Interviewer: The target is an HTH cro/C1-type domain-containing protein from Pseudomonadota: MDAGLAFGKILRERRKLAGLTQEKLALEADVQRNYVSLIERGVHQPTINVIFKLAAALKCQPSALIADVEAIANEAVET

The starting antibody Fv, numbered sequentially along its heavy (H:) and light (L:) chains, is: VH: QVQLVQSGAEVKKPGASVKVSCKAFGYTFTQYFMHWVRQAPGQGLEWVGWIFLYNGRTNYAQKFQGRVTMTRDTSISTAYMELSRLRSDDTAVYYCARIYMRIDALSIWGQGTMVTVSS VL: DIQMTQSPSSVSASVGDRVTIACRASESENSVFNWYQQRPGKAPQLLIYATSNLHSGVPSRFSGSGSGTDFTLTINSLQPEDFATYYCQQYRDNIITFGGGTKLEIK

Folding the sequences together gives this model.
């Protein structure tokens, strides 16, 4: 799947597990709430700097986010 | 061919634990979330939780928190679900199912494992 | 938790009939809605994903529709192999909720 879509799915999953709303994540990462929504839906891809901000807010390594993204981005097409 | 093959039926007494296995064939195991779903006899489908096979991160339905543990062994492409402190209402068929993340749907299911809990 | 209300719980119909099955979600925000068919003694199989898209190999007599919290599965011109139990399912934030099921029986 597209890497931007994969990142959005991983961001949503980790945010939910951290117990954060999109609004809370945006506040903690110092980004706009609408931008978090756009990233999670795969409409926008985050910049490298935004990835670092999101990781800090999620209390995880940026490399852990990208590793998860890489794992699911290569999902094989079924059928 | 892509398929999920589960361990055989089990009969357990109340208070025991059961561990069901789900072996994957025909695809890269670690790229997926695996879901577990159960079905009591004559009843509907009930979501138990998921495991991210890449790193073992899990999320369990509230009803099963504290009694379910999901794990995997990537070297043999096998996921596990263990349910402890069994009671008679845990009698069900337990399915593993792979989410297809491009469409957000459970596209591949194991054949099911019947777990019977009786005195 | 999200609730999925599916109706009817059972329906009796004849080959060639048109059947409609309804599902209502308590919440719909950021959700994908799917339908599964389960034949007796078998695992469920994906039938329709994202409200209206037929999964690979599913006959065109099946259709899905809906918006907001209200969703329907329609089977046009029932065939003998369509007598099964049907489940709606909501996928939201990696959490899965199933409807109670609709058993479709031969009349």
């Amino acid at each position: 799947m597209d890497a931007g879509l994969a990142f959005g799915k991983i961001l949503r999953e980790r945010r939910k597990l951290a117990g954060l709303t999109q609004e809370k994540l945006a506040l903690e990462a110092d980004v706009q709430r609408n931008y978090v929504s756009l990233i999670e839906r795969g409409v926008h891809q985050p910049t490298i700097n935004v990835i670092f901000k999101l990781a800090a807010a999620l209390k995880c390594q940026p490399s852990a986010l990208i590793a998860d993204v890489e794992a699911i981005a290569n999902e094989a097409v079924e059928t | 061919q892509v398929q999920l093959v589960q361990s055989g039926a089990e009969v357990k007494k109340p208070g025991a634990s059961v561990k069901v296995s789900c072996k994957a064939f025909g695809y890269t195991f670690t790229q997926y979330f695996m879901h577990w779903v159960r079905q009591a006899p004559g009843q509907g489908l009930e979501w138990v939780g998921w495991i991210f096979l890449y790193n073992g991160r899990t999320n369990y339905a509230q009803k099963f928190q504290g009694r379910v543990t999901m794990t995997r062994d990537t070297s043999i492409s096998t996921a596990y679900m263990e349910l402890s402190r069994l009671r008679s209402d845990d009698t069900a068929v337990y399915y593993c199912a792979r989410i297809y993340m491009r469409i957000d749907a459970l596209s591949i299911w194991g054949q099911g494992t019947m777990v019977t809990v009786s005195s | 938790d999200i609730q999925m209300t599916q109706s009817p719980s059972s329906v009796s119909a004849s080959v060639g009939d048109r059947v409609t099955i309804a599902c209502r979600a308590s919440e719909s925000e950021n959700s994908v809605f799917n339908w599964y068919q389960q034949r007796p003694g078998k695992a469920p199989q994906l039938l329709i994903y994202a409200t209206s898209n037929l999964h690979s190999g599913v006959p065109s007599r099946f259709s899905g529709s809906g918006s907001g919290t209200d969703f329907t599965l329609t089977i046009n011109s029932l065939q003998p192999e369509d007598f099964a139990t049907y489940y709606c399912q909501q996928y939201r934030d990696n959490i899965i909720t199933f409807g109670g099921g609709t058993k479709l029986e031969i009349k």

Designer: All structures and outcomes here are computed predictions, untested by experiment.

Interviewer: The first variant is H:Q31N + H:F33Y. The glutamine lies against target A71 and N74, and the phenylalanine against target E13. What happens?

Designer: Predicted binding improves, making this the running best. Both positions keep those contacts, while H:N31 adds a hydrogen bond to the backbone of target N74 and H:Y33 adds one to target E13. A tyrosine hydroxyl plausibly suits that carboxylate, but either replacement could account for the gain.

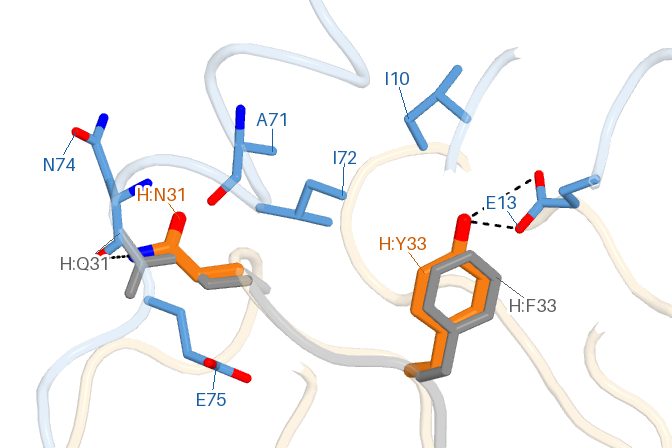
H:Q31N + H:F33Y near target E13, A71 and N74, with old side chains gray, new ones orange and target residues blue. These views use one predicted model apiece and draw its polar contacts as dashes; the description keeps to bonds found in a majority of the models.

Interviewer: What about H:I99M + H:S107N? The isoleucine only grazes target E75, and the serine hydrogen-bonds to target E78.

Designer: That brings a predicted gain, and both are carried forward. Their own contacts stay the same, but H:Y100 and H:R102 gain hydrogen bonds to the target backbone at A76 and A73, respectively. The pair may help indirectly, by adjusting how the CDR-H3 loop sits.

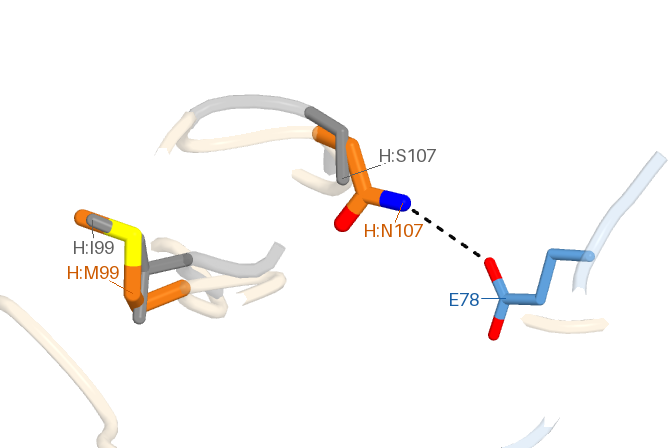
H:I99M + H:S107N, shown with target E78.

Interviewer: In H:Y33K + H:Y100R, the first tyrosine bonds to target E13. The second rests on target E75 and E78 and bonds to the backbone of A76 and E78. How do positive charges fare?

Designer: The predicted loss is large. H:K33 and H:R100 form salt bridges with target E13 and E75, yet H:N31, H:Y32 and H:F52 each lose contact elsewhere. Pairing charges apparently cannot make up for a poorer fit, though the replacements' effects can't be separated.

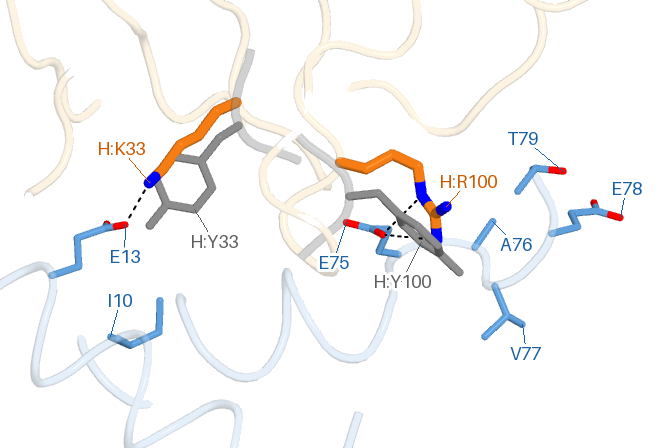
H:Y33K + H:Y100R beside target E13, E75, A76 and E78.

Interviewer: H:F52 sits against target D68 and I72. What does H:F52V do?

Designer: Predicted binding falls sharply. There is no reliable bound arrangement from which to read new contacts. Valine is probably too short to reach the helix surface that the ring covers.

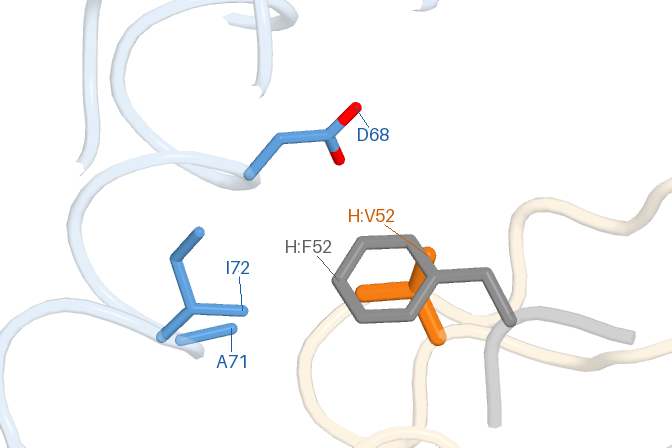
H:F52V with target D68, A71 and I72.

Interviewer: And H:M101F? The methionine touches target K9 and I72, and its backbone hydrogen-bonds to target K9 and E75.

Designer: Predicted binding is reduced. Phenylalanine keeps the packing and also reaches target M1, but the backbone bond to K9 disappears. A rigid ring may shift the loop where flexible methionine can adapt.

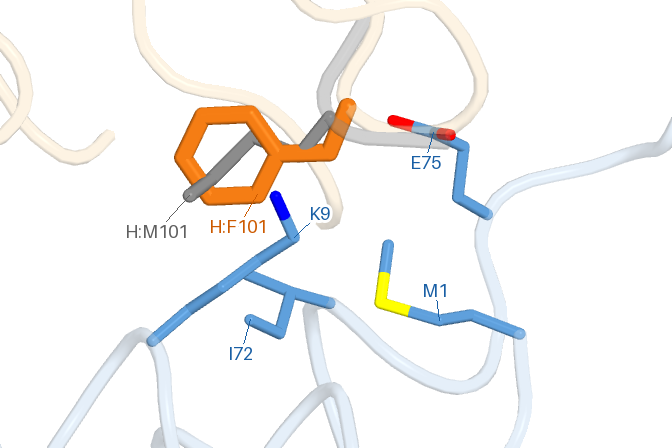
H:M101F among target M1, K9, I72 and E75.

Interviewer: H:N107H replaces the asparagine that hydrogen-bonds to target E78. How does it compare?

Designer: It gives a predicted loss, so asparagine stays. Histidine also bonds to target E78, and the contacts don't explain the difference.

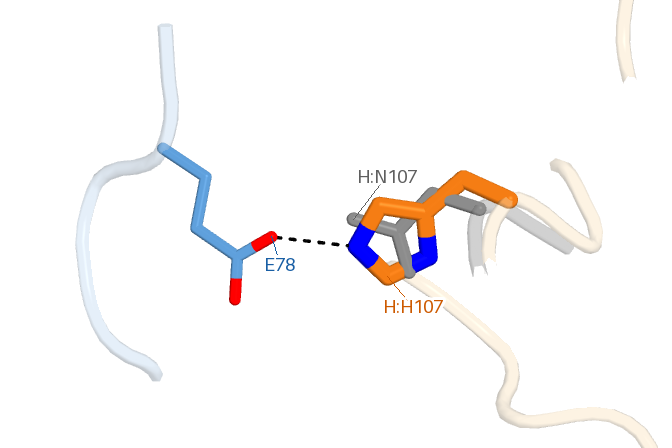
H:N107H next to target E78.

Interviewer: Take H:F52Y + H:Y54N. The phenylalanine meets target D68 and I72, while the tyrosine covers target A67 and A71.

Designer: Predicted binding is greatly reduced, and the binder's placement is too uncertain to describe. An added hydroxyl might crowd H:52, or asparagine might suit the target's alanines poorly. This pair can't distinguish those explanations.

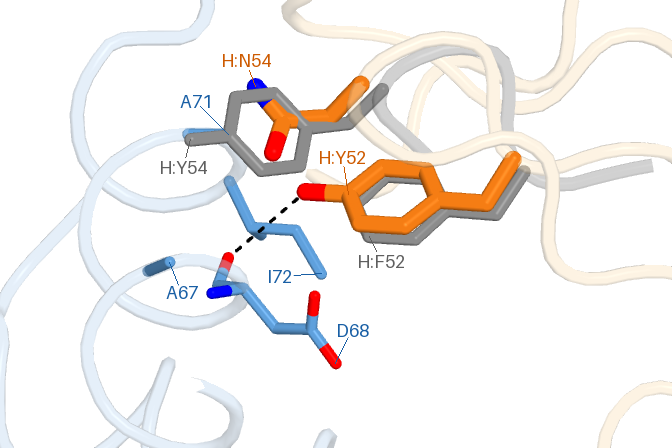
H:F52Y + H:Y54N along target A67, D68, A71 and I72.

Interviewer: How about H:R102K + H:N107D? The arginine touches target M1, E75 and V77 and hydrogen-bonds to the backbone of A73 and E75. The asparagine bonds to target E78.

Designer: The result is a predicted loss. H:K102 retains only a bond from its own backbone to target E75, H:D107 makes no lasting contact, and H:R98 loses its salt bridge to target E78. Lysine lacks arginine's broad hydrogen-bonding group, and aspartate may repel the glutamate, so both could contribute.

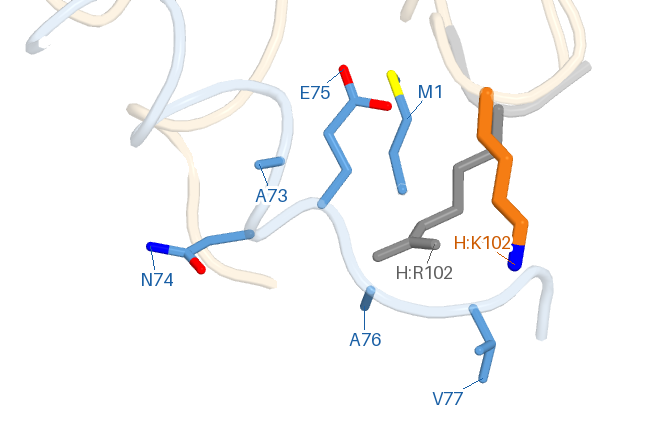
H:R102K with target M1, A73, E75 and V77.

Interviewer: H:N31 touches target A71 and N74 and bonds to the latter's backbone. What follows from H:N31H?

Designer: Predicted binding is essentially unchanged, and the running best keeps asparagine. Histidine preserves those interactions and also touches target E75. Either polar side chain seems able to do the job.

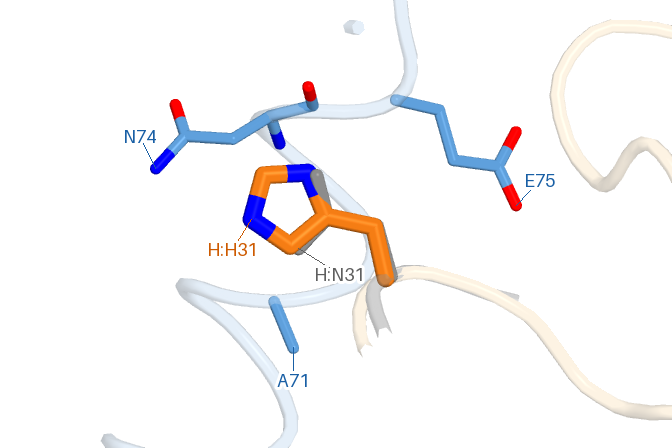
H:N31H beside target A71, N74 and E75.

Interviewer: Consider H:Y32H + H:Y54L. H:Y32 leans on target E75 and bonds to the backbone of A76, while H:Y54 covers target A67 and A71.

Designer: There is a large predicted loss, with no dependable picture of the complex. The shorter histidine might miss the backbone bond, but this variant alone can't assign the loss to either replacement.

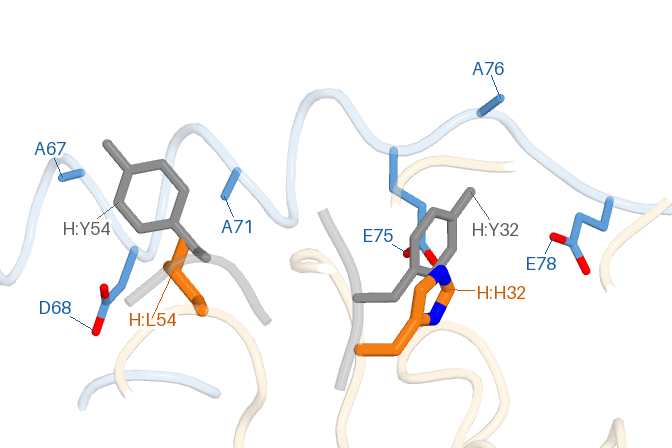
H:Y32H + H:Y54L near target A67, A71, E75 and A76.

Interviewer: In H:W50L + H:N55H, the tryptophan lies against target E13 and L17, and the asparagine hydrogen-bonds to target D68. What is the outcome?

Designer: Predicted binding drops steeply. H:H55 still bonds to target D68, but H:L50 has no stable contact, and H:N31, H:Y32 and H:Y100 lose bonds to the target backbone. Removing the large ring may unsettle the interface, although histidine could share the responsibility.

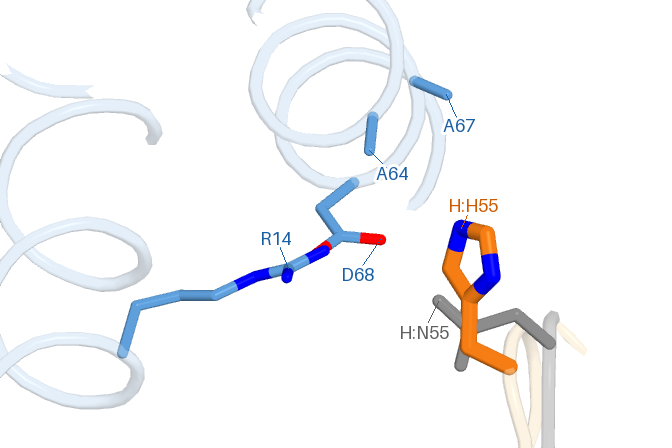
H:N55H with target R14, A67 and D68.

Interviewer: What of H:Y33F + H:F52L? The tyrosine touches and bonds to target E13, and the phenylalanine contacts target D68 and I72.

Designer: A large predicted loss follows. H:F33 leaves target E13 for I10 and I72, while H:L52 touches only target D68. The missing hydroxyl and the reduced coverage of the helix are both plausible causes.

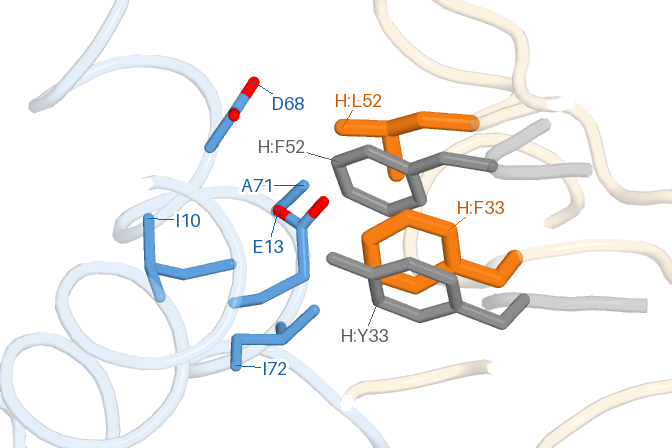
H:Y33F + H:F52L among target I10, E13, D68 and I72.

Interviewer: H:Y100 rests on target E75 and E78 and bonds to the backbone of A76 and E78. How does H:Y100T fare?

Designer: Predicted binding stays about level, and tyrosine is retained. Threonine trades those contacts for a hydrogen bond to target E75, which may compensate. The ring therefore looks dispensable, suggesting that its removal alone doesn't explain the result for H:Y33K + H:Y100R.

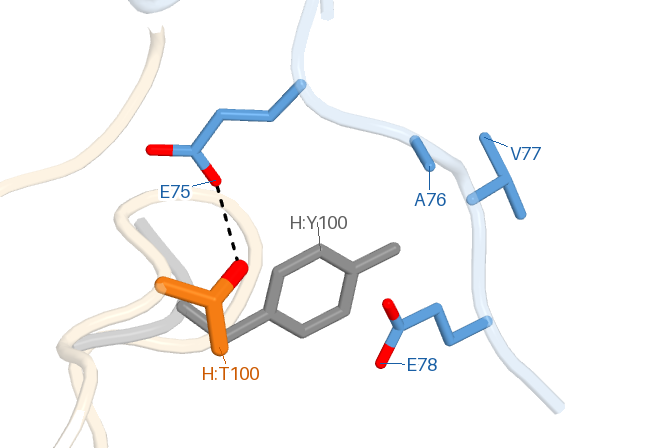
H:Y100T alongside target E75, A76, V77 and E78.

Interviewer: And H:N59M + H:R102Y? The asparagine touches target L17. The arginine contacts target M1 and V77 and hydrogen-bonds with A73 and E75.

Designer: Together they reduce predicted binding. H:M59 still touches target L17, but H:Y102 keeps only target M1. Losing the arginine's hydrogen bonds is a likely cause, as with lysine, though neither variant changes that position alone.

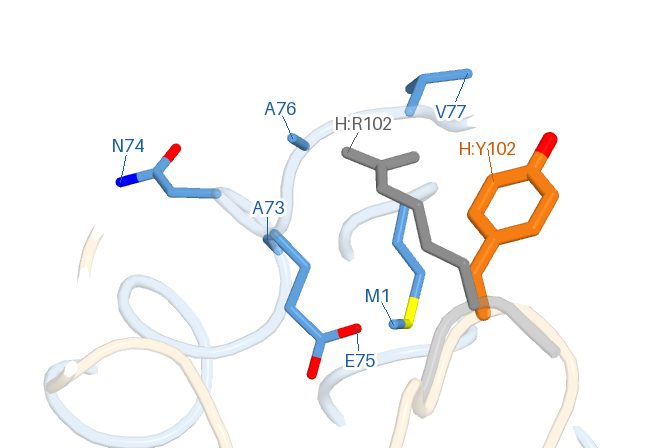
H:R102Y near target M1, A73, E75 and V77.

Interviewer: What does H:Y54L do by itself, replacing the ring over target A67 and A71?

Designer: It yields a predicted gain and joins the running best. Leucine touches only target A67, so added contact isn't the explanation. A compact nonpolar side chain may simply fit this alanine patch more easily. The earlier loss with H:Y32H + H:Y54L now points to the histidine, or to the combination.

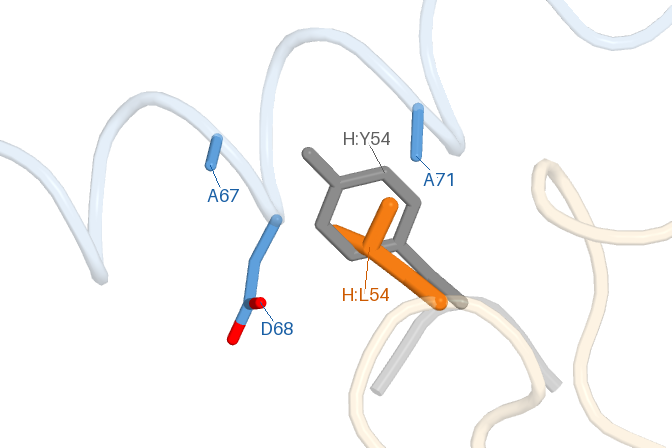
H:Y54L beside target A67, D68 and A71.

Interviewer: H:W50 lies against target E13 and L17. What happens with H:W50Y?

Designer: Predicted binding is improved, and the replacement is kept. Tyrosine stays against target E13 and adds a hydrogen bond to it. H:R57 takes up the contact with target L17, and H:Y33 reaches target I72. Unlike leucine, tyrosine offers both a ring and a hydroxyl, which probably suits the glutamate.

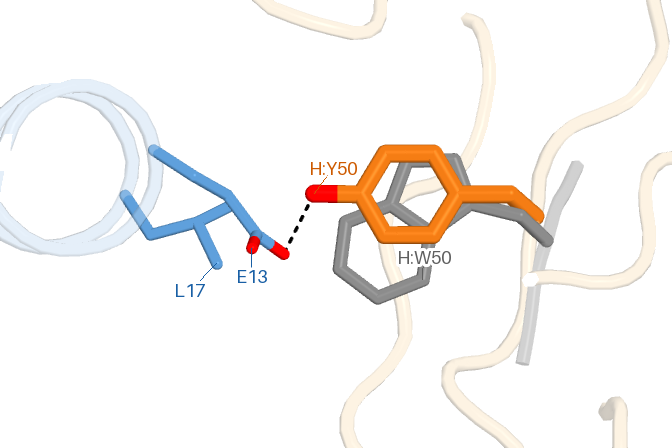
H:W50Y with target E13 and L17.

Interviewer: In H:F52L + L:N94F, the phenylalanine contacts target D68 and I72, and the asparagine touches target E13. How does that compare?

Designer: Predicted binding is much reduced. L:F94 touches target K9 and E13, while H:L52 again misses target I72. That fits a need for phenylalanine at H:52, although the light-chain replacement's own effect is unknown.

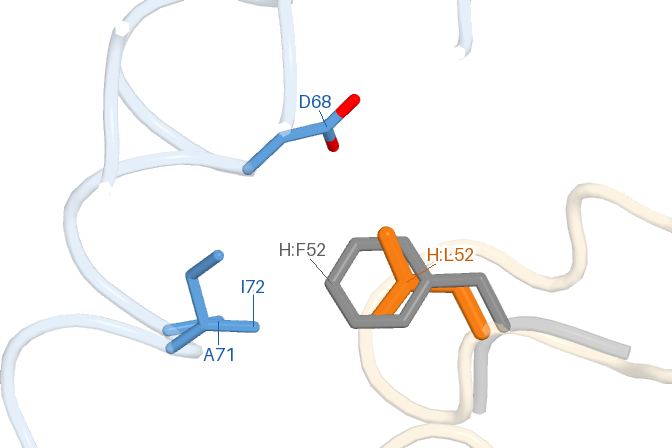
H:F52L next to target D68, A71 and I72.

Interviewer: Which design is best overall?

Designer: It carries H:Q31N + H:F33Y + H:W50Y + H:Y54L + H:I99M + H:S107N, with a large predicted gain over the start and a confidently modelled interface: VH: QVQLVQSGAEVKKPGASVKVSCKAFGYTFTNYYMHWVRQAPGQGLEWVGYIFLLNGRTNYAQKFQGRVTMTRDTSISTAYMELSRLRSDDTAVYYCARMYMRIDALNIWGQGTMVTVSS VL: DIQMTQSPSSVSASVGDRVTIACRASESENSVFNWYQQRPGKAPQLLIYATSNLHSGVPSRFSGSGSGTDFTLTINSLQPEDFATYYCQQYRDNIITFGGGTKLEIK

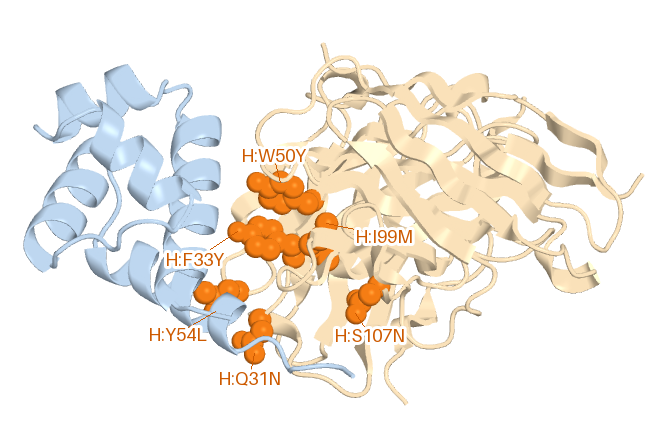
The final complex, with the target pale blue, the binder pale orange and side chains that differ from the start as orange spheres.

Interviewer: What does this target want from a binder?

Designer: On the target's helices, the predictions favor phenylalanine at H:52 against D68 and I72, leucine at H:54 against A67, and tyrosines at H:33 and H:50 to hydrogen-bond with E13. Salt bridges surround them, from H:R57 to target E13 and D68, H:D104 to target K9, and L:D93 to target R12 and K16, though no variant replaces those residues.

Toward the target's C-terminal tail, they favor hydrogen-bond donors that reach its backbone: asparagine or histidine at H:31, tyrosine at H:32 and arginine at H:102. Methionine is preferred to phenylalanine at H:101 and asparagine to histidine at H:107, while H:100 accepts tyrosine or threonine.

Above all, the predictions discourage replacing H:F52, since every variant doing so shows a large predicted loss. Less certainly, because the evidence comes from paired replacements, they argue against removing the rings at H:33 and H:50, placing an acid near target E78, or adding positive charge merely because a target glutamate is close.